# A minibinder on the basic face of a bacterial folate-binding domain

The surface covered by the binder was an arginine-rich helix, the loop and strand following it, and a few neighboring loops, with a small nonpolar patch lying among the charges. It belonged to a bacterial aminomethyltransferase folate-binding domain-containing protein, and the binder was a helical miniprotein of 91 residues. All structures and changes in binding described here came from computation, and none was measured.

Target sequence: MQILKSTSVIDVTGDDAGSFIDSLISNSINENEVKFSYLLGPDGKVKFWFIFEFRNNEIKLFQTEENLVELKIILEKYKIRINCELVVSKVDKFFEISENNELLKIKSSISSNKFIDWSQIELFYELPSLKIIEKGLLPNEINWLESFVDFNKGCFIGQEQASRVNFRGKARRILKTLPDSTQEIVKIN

Starting binder: MSMKEKLLELVEELKEKMDKEGRDLLDSLYDKIEESPDGEEEYENFLDDIYNIMLIGKNDEIFEKAVEELEDVDDIDEMYEKMKSIVEKMQ

This is the structural model for those sequences.
Amino acid sequence: MQILKSTSVIDVTGDDAGSFIDSLISNSINENEVKFSYLLGPDGKVKFWFIFEFRNNEIKLFQTEENLVELKIILEKYKIRINCELVVSKVDKFFEISENNELLKIKSSISSNKFIDWSQIELFYELPSLKIIEKGLLPNEINWLESFVDFNKGCFIGQEQASRVNFRGKARRILKTLPDSTQEIVKIN
Amino acid sequence: MSMKEKLLELVEELKEKMDKEGRDLLDSLYDKIEESPDGEEEYENFLDDIYNIMLIGKNDEIFEKAVEELEDVDDIDEMYEKMKSIVEKMQ
């Protein structure tokens, strides 16, 4: 179990906030739940990953400020005649993250003096850094697939491509954290 | 041929057998290969990218042969030769 501190958020507000984000992200949205998700490209490759919460028809997206600035630019390109607003702001938010079988569980936490940051979570749970994302990986080439992707939800960007790879064959490679605290894409043998 | 030249030739040959979506993916991959340094790690990663495009595309014969012949291949030279054979035998 790890406690993650997040200091930045995108607040997505307006009448269309929920439906807009739901049409884009890889995971299903549930009222008052904290979940992981990707934003995929049209080729099915991971472009962003983040934590999100849906409450009172508003979405909060959590990541590093650097990721969120770029994510906002991309989300604004998809926002055409859609009644919602995206604002990057500072927060003081804590999440409890734990493993249960092949799932990565997450919930809101109270503040803690014993917390880790986003880069430490990436290394500990083998989640992609920006450097890895630039190399290009499909969701089935990263651990915790079922915690990030719901293939049974409505349509999202890159769904067909990611689904085809996942259900037509087995992943040949996977993201790993090495003993020297670097990330590498390694062959599954 | 060099590792990069092998990849670029394979991408061009595969494009001739793919649907529009597959061709667009292969065009993007072509550009990435051109910009990349030449190296064995990059070569292996690009072969896996080509494999994934063979699964994504709408050519069922290519997809079926890719899974049957490539999924469990460990050796990068064998991977390349089998990919080239699959592509050359397609209509």
């Amino acid at each position: 179990m790890q406690i993650l501190k997040s200091t930045s958020v995108i607040d997505v507000t307006g009448d269309d906030a929920g439906s807009f984000i739901d049409s884009l992200i890889s995971n299903s949205i549930n009222e008052n739940e904290v979940k992981f998700s990707y934003l995929l490209g049209p080729d099915g490759k991971v472009k962003f990953w983040f934590i999100f919460e849906f409450r009172n028809n508003e979405i909060k997206l959590f990541q590093t400020e650097e990721n969120l600035v770029e994510l906002k630019i991309i989300l604004e390109k998809y926002k055409i005649r859609i009644n919602c607003e995206l604002v990057v702001s500072k927060v003081d938010k804590f999440f409890e993250i734990s493993e249960n079988n092949e799932l990565l569980k997450i919930k809101s936490s109270i503040s803690s003096n014993k917390f880790i940051d986003w880069s430490q979570i990436e290394l500990f749970y083998e989640l992609p850094s920006l450097k890895i994302i630039e190399k290009g990986l499909l969701p089935n080439e990263i651990n915790w697939l079922e915690s990030f992707v719901d293939f049974n939800k409505g349509c999202f960007i890159g769904q067909e491509q990611a689904s085809r790879v996942n259900f037509r064959g087995k992943a040949r490679r996977i993201l790993k954290t090495l003993p020297d605290s670097t990330q590498e894409i390694v062959k599954i043998n | 041929m060099s590792m990069k030249e092998k990849l670029l030739e394979l991408v061009e040959e595969l494009k001739e057998k793919m649907d529009k979506e597959g061709r667009d993916l292969l065009d993007s991959l072509y550009d990435k290969i051109e910009e990349s340094p030449d190296g064995e790690e990059e070569y292996e990663n690009f072969l896996d990218d080509i494999y994934n495009i063979m699964l994504i595309g709408k050519n069922d014969e290519i997809f079926e042969k890719a899974v049957e012949e490539l999924e469990d291949v460990d050796d990068i030279d064998e991977m390349y030769e089998k990919m080239k054979s699959i592509v050359e035998k397609m209509q």

The binder's helix 3 supplied much of the starting interface. Its Asp48 and Asp49 formed salt bridges, the first with target Arg172 and the second with target Lys45 and Arg173, while its Asn52, Leu55 and Ile56 gathered around target Val165. Each variant was built on the best design so far, the incumbent, and compared with it.

## Helix 3 and the target's paired arginines

The first variant, Asp48Arg + Phe63Leu + Leu70Gly, was predicted to bind far worse. Binder Asp48 had paired with target Arg172 and leaned on Arg173. In helix 4, Phe63 had rested against target Arg168, and Leu70 had made a backbone hydrogen bond to target Arg172. The variant could not be placed reliably on the target. Setting an arginine against two arginines was a plausible cause, although glycine could also have loosened helix 4, and the replacements were not separated.

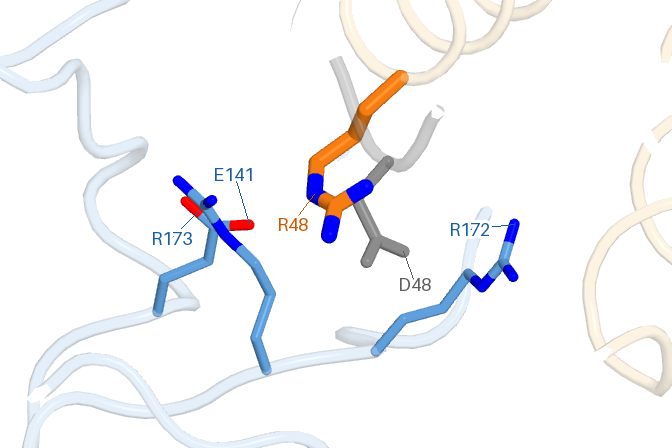
Asp48Arg is shown with target Glu141, Arg172 and Arg173, with the old side chain in gray, the new one in orange and target residues in blue. Throughout, dashed lines are the polar contacts of just the one model drawn; the text counts only contacts that most of the models share.

Asn45His came out ahead in the prediction. From helix 3, the asparagine had made only a backbone hydrogen bond to target Arg173. Histidine kept it, added another kind of hydrogen bond to that arginine, lay against target Lys135 and bonded to the backbone of Lys135 and Gly136. Binder Lys32 also gained a bond to the backbone of target Glu134. The larger polar ring apparently reached a loop that asparagine had left unused. This variant became the incumbent.

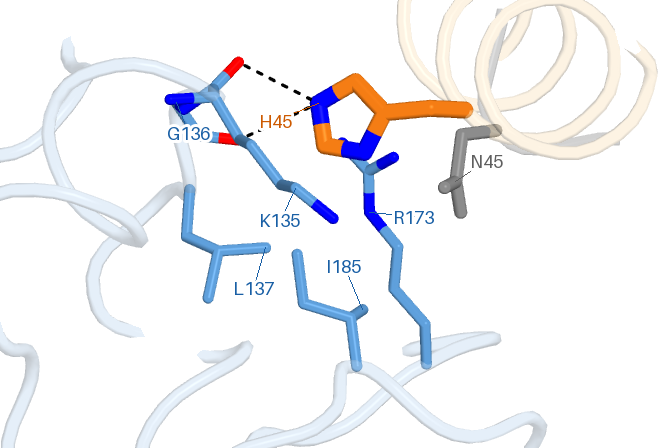
Asn45His is shown with target Lys135, Gly136, Arg173 and Ile185.

## The flanks near target Lys170 and Gln161

Glu71Tyr, in the loop after helix 4, was expected to hurt considerably. The tyrosine retained the glutamate's packing on target Lys170 and its backbone bond to Arg172, but lost the hydrogen bond to the Lys170 backbone. Binder Tyr51 and Val67 picked up contacts with that lysine, while binder Lys32 and His45 lost bonds to the target's Glu134–Lys135 stretch. Removing an acid beside so basic a loop may have mattered, but these exchanges did not clearly account for so large a drop.

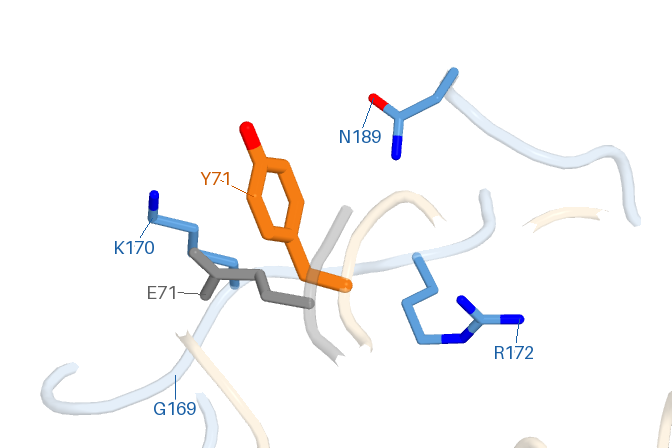
Glu71Tyr is shown with target Gly169, Lys170 and Arg172.

With Glu21Leu + Glu44Lys + Asn52Pro, the binder was much less likely to bind, by the model. Binder Glu21, in helix 2, had hydrogen-bonded to target Gln161, and in helix 3 Glu44 had formed a salt bridge with target Lys187. Binder Asn52 had touched target Leu138 and Val165 while bonding to Glu141. No trustworthy arrangement of the new complex emerged. Proline was a natural suspect, since it lacks the amide hydrogen needed within a helix, but it was not tested alone.

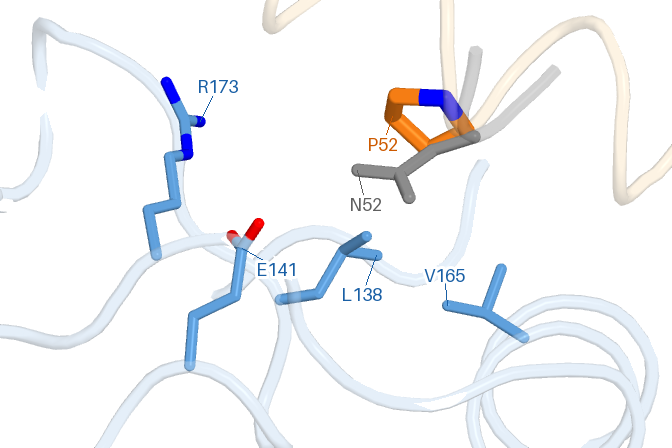
Asn52Pro is shown with target Leu138, Glu141, Val165 and Arg173.

Glu21Tyr by itself fell far behind in the prediction. On paper it looked reasonable: tyrosine kept a hydrogen bond to target Gln161, added packing there and removed a negative charge from beside target Glu160. Binder Lys32 did lose its bonds to the backbone of target Glu134 and Lys135, but the local contacts left the result unexplained.

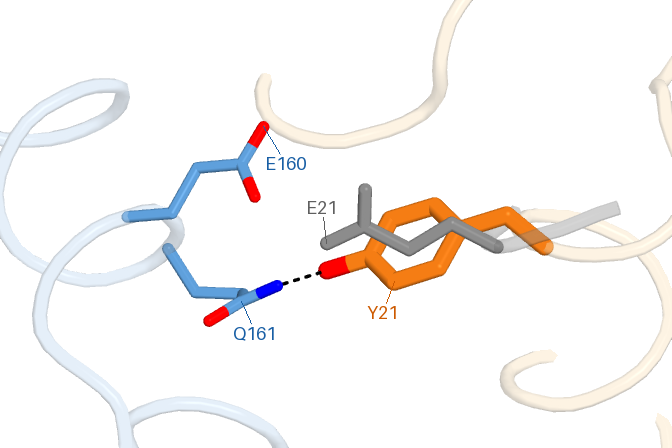
Glu21Tyr is shown with target Glu160 and Gln161.

Val73Tyr, in the same loop as binder Glu71, was predicted to bind worse. Both valine and tyrosine made a backbone hydrogen bond to target Arg172, and the ring found no additional partner. Its bulk may have suited the loop poorly, though the contacts showed no cause.

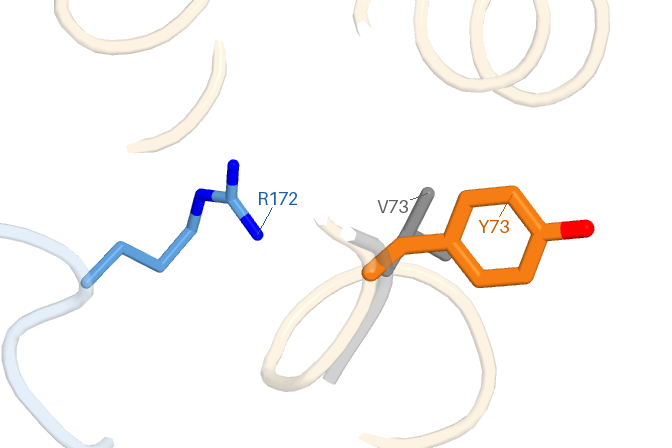
Val73Tyr is shown with target Arg172.

## Along the target's arginine-rich helix

A large loss in binding was predicted for Glu21Gln + Gly57Pro + Phe63Leu. Binder Gln21 still bonded to target Gln161, and Leu63 still touched target Arg168. In the loop after helix 3, Gly57 had made backbone hydrogen bonds to target Arg164 and Arg168, and proline kept only the link to Arg168. Binder Leu55 also moved from target Val165 to Arg168, and binder Lys32 lost its backbone partners. A rigid proline may have distorted a turn that relied on glycine, although the other replacements could have contributed.

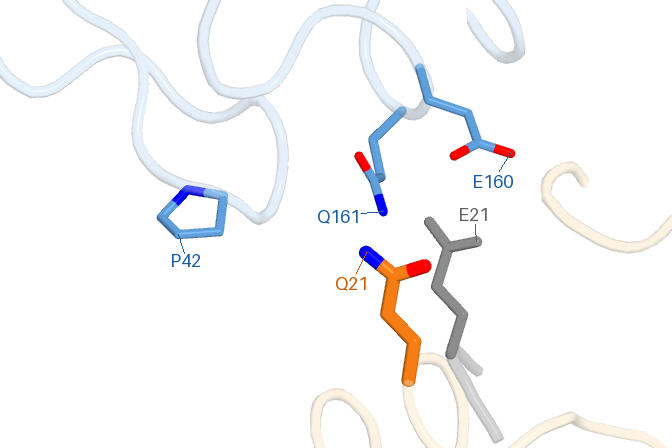
Glu21Gln is shown with target Pro42, Glu160 and Gln161.

Asp24Glu + Leu25Ile + Ile56Met was expected to help. In helix 2, position 24 had no lasting target contact with either acid, while Ile25 kept the leucine's contact with target Asp43 and added Gln161. At the end of helix 3, Met56 preserved the isoleucine's packing on target Gln161 and Val165 and its backbone bond to Arg164, and also reached Leu138.

The long, flexible methionine plausibly covered the nonpolar patch more fully, but the credit belonged to the three together. The gain came even though binder Glu21 lost its bond to target Gln161 and binder Asp60 its salt bridge with target Arg168. All three replacements were carried forward in the new incumbent.

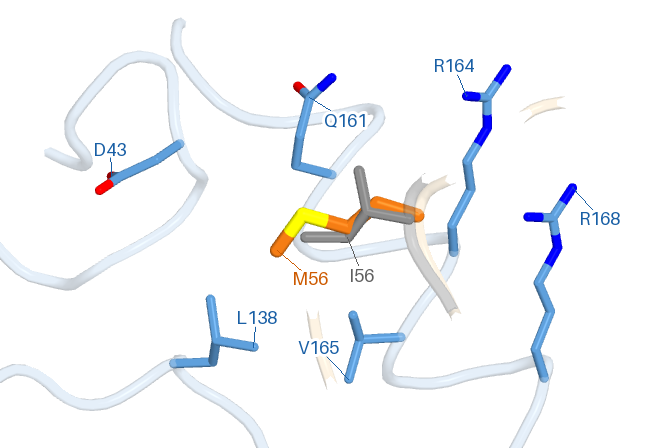
Ile56Met is shown with target Leu138, Gln161, Arg164 and Val165.

Phe63Val left predicted binding about the same, so the incumbent stood. The smaller side chain still met target Arg168, suggesting that this contact did not require an aromatic ring. Binder Glu71 lost its bond to the backbone of target Lys170 at no evident cost.

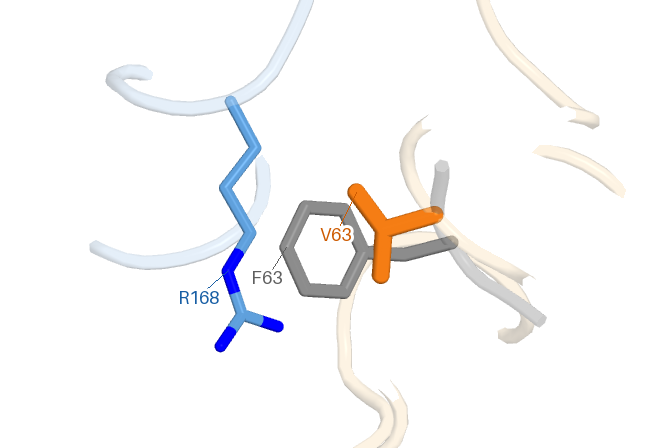
Phe63Val is shown with target Arg168.

## Around the edges of the interface

Asp72Glu made no appreciable difference in the prediction. This binder loop residue had only grazed target Arg172, and the longer acid found no stable partner. Next door, binder Glu71 traded its hydrogen bonds to target Lys170 and Arg172 for a salt bridge with Lys170. Binder Met56 also lost touch with target Leu138, which cautioned against making too much of that one contact.

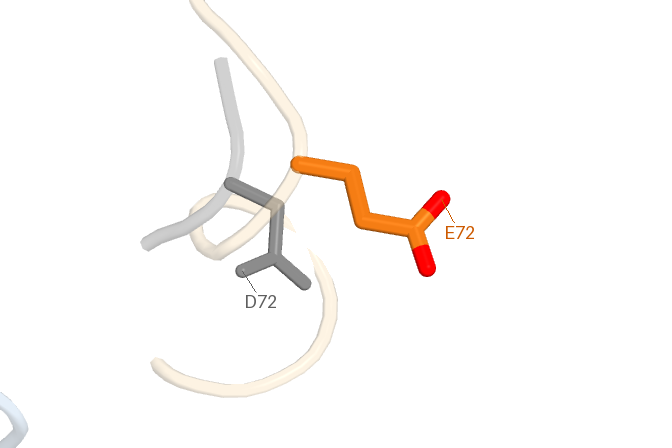
Asp72Glu is shown with no target residue near enough to be drawn.

Glu44Pro + His45Asn + Phe63Lys came out behind in the prediction. Binder Pro44 gave up the salt bridge with target Lys187, and Asn45 held on to target Arg173 but lost Lys135 and Gly136. Binder Lys63 lay against target Arg168 as the phenylalanine had. Undoing the histidine fitted its earlier benefit, but a proline in helix 3 and a lysine beside an arginine were also possible liabilities.

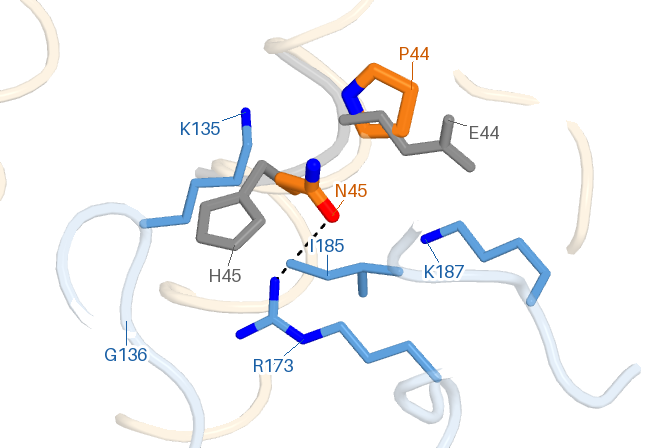
His45Asn and Glu44Pro are shown with target Lys135, Gly136, Arg173 and Lys187.

Predicted binding was essentially unchanged by Lys58Asp, in the loop after helix 3. The lysine had rested on target Arg164, whereas aspartate formed a salt bridge with it but also sat near target Glu160. Attraction and repulsion may have roughly cancelled.

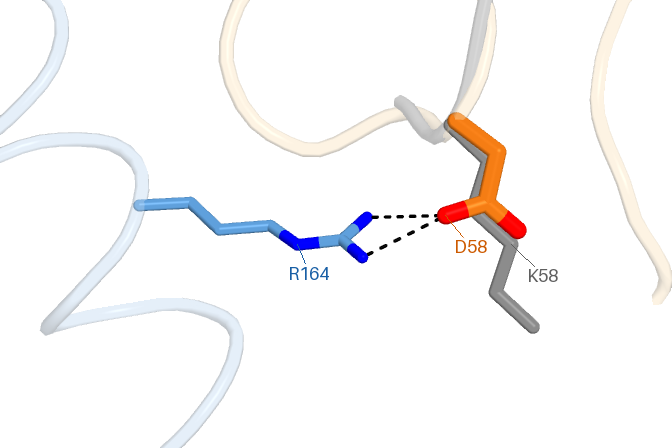
Lys58Asp is shown with target Arg164.

Met79Leu, in helix 5, came out level with the incumbent in the prediction. Leucine lay against target Arg172 just as methionine had, so either nonpolar side chain seemed adequate. Elsewhere, binder contacts with the target's Glu134–Lys135 stretch thinned and those around Arg168–Lys170 were reshuffled.

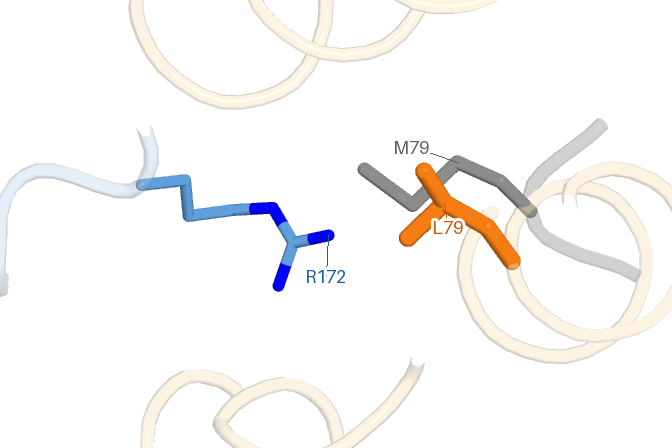
Met79Leu is shown with target Arg172.

His45Tyr was expected neither to help nor to hurt much. Tyrosine preserved the bonds to the backbone of target Lys135 and Gly136 and the packing on Lys135. It kept the backbone bond to target Arg173, lost the other hydrogen bond there, and settled against Arg173 and Ile185. Either polar ring seemed able to span this gap, and histidine stayed.

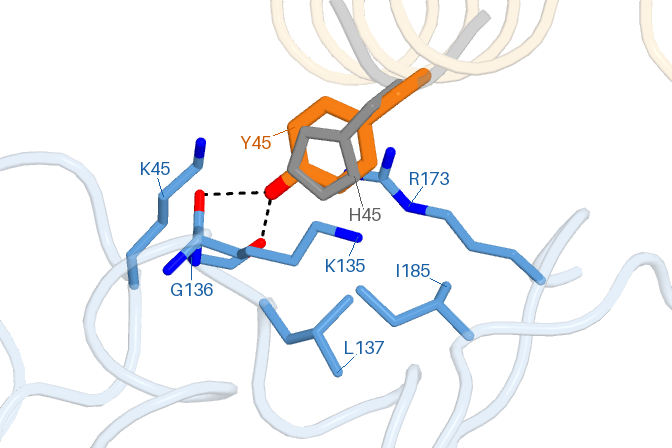
His45Tyr is shown with target Lys135, Gly136, Arg173 and Ile185.

Ile25Met + Glu44Lys + Asp74Leu was about as likely to bind as the incumbent, by the model. Binder Met25 touched target Asp43 and Gln161 as isoleucine had. Binder Lys44 forfeited the salt bridge with target Lys187, while Leu74, replacing a loop aspartate with no persistent contact, met target Asn189. Either the salt bridge mattered little or the other replacements made up for it.

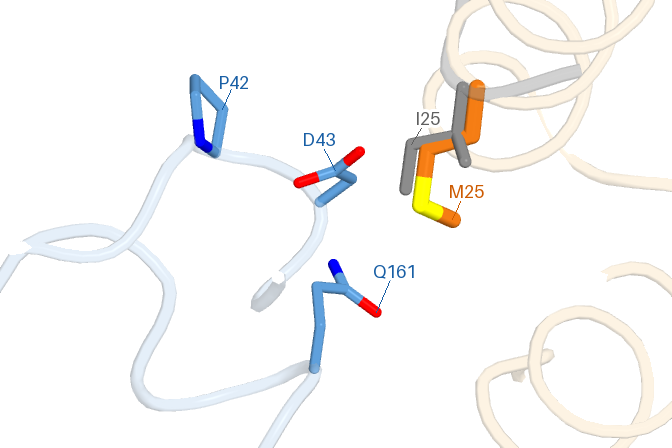
Ile25Met is shown with target Pro42, Asp43 and Gln161.

## What the target asked of a binder

The best design overall carried Asp24Glu + Leu25Ile + Asn45His + Ile56Met and was predicted to bind far better than the starting binder, with a confidently modelled interface.

Final binder: MSMKEKLLELVEELKEKMDKEGREILDSLYDKIEESPDGEEEYEHFLDDIYNIMLMGKNDEIFEKAVEELEDVDDIDEMYEKMKSIVEKMQ

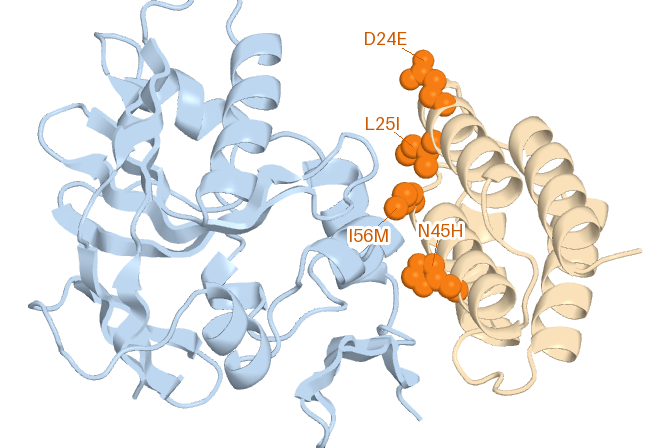
The whole final complex is shown with the target in pale blue, the binder in pale orange and the side chains that differ from the start as orange spheres.

The predictions favored an intact helix 3 as the core of the interface. The clearest single preference was at binder position 45, for a ring able to hydrogen-bond to the target's Lys135–Gly136 backbone, with histidine and tyrosine about equal. The best design kept binder Asp48 and Asp49 against the target's basic cluster, and Asn52 and Leu55 at the patch around target Val165, although none was varied alone. Nonpolar packing from binder Ile25 and Met56 was favored as part of a combination, while binder positions 63 and 79 accepted smaller or branched nonpolar side chains against the target's arginines.

The predictions argued against tyrosine at binder positions 21, 71 and 73. Less directly, since these came only in combinations, they discouraged proline in helix 3 or in place of Gly57, and positive charges at binder positions 48 and 63, which faced target arginines.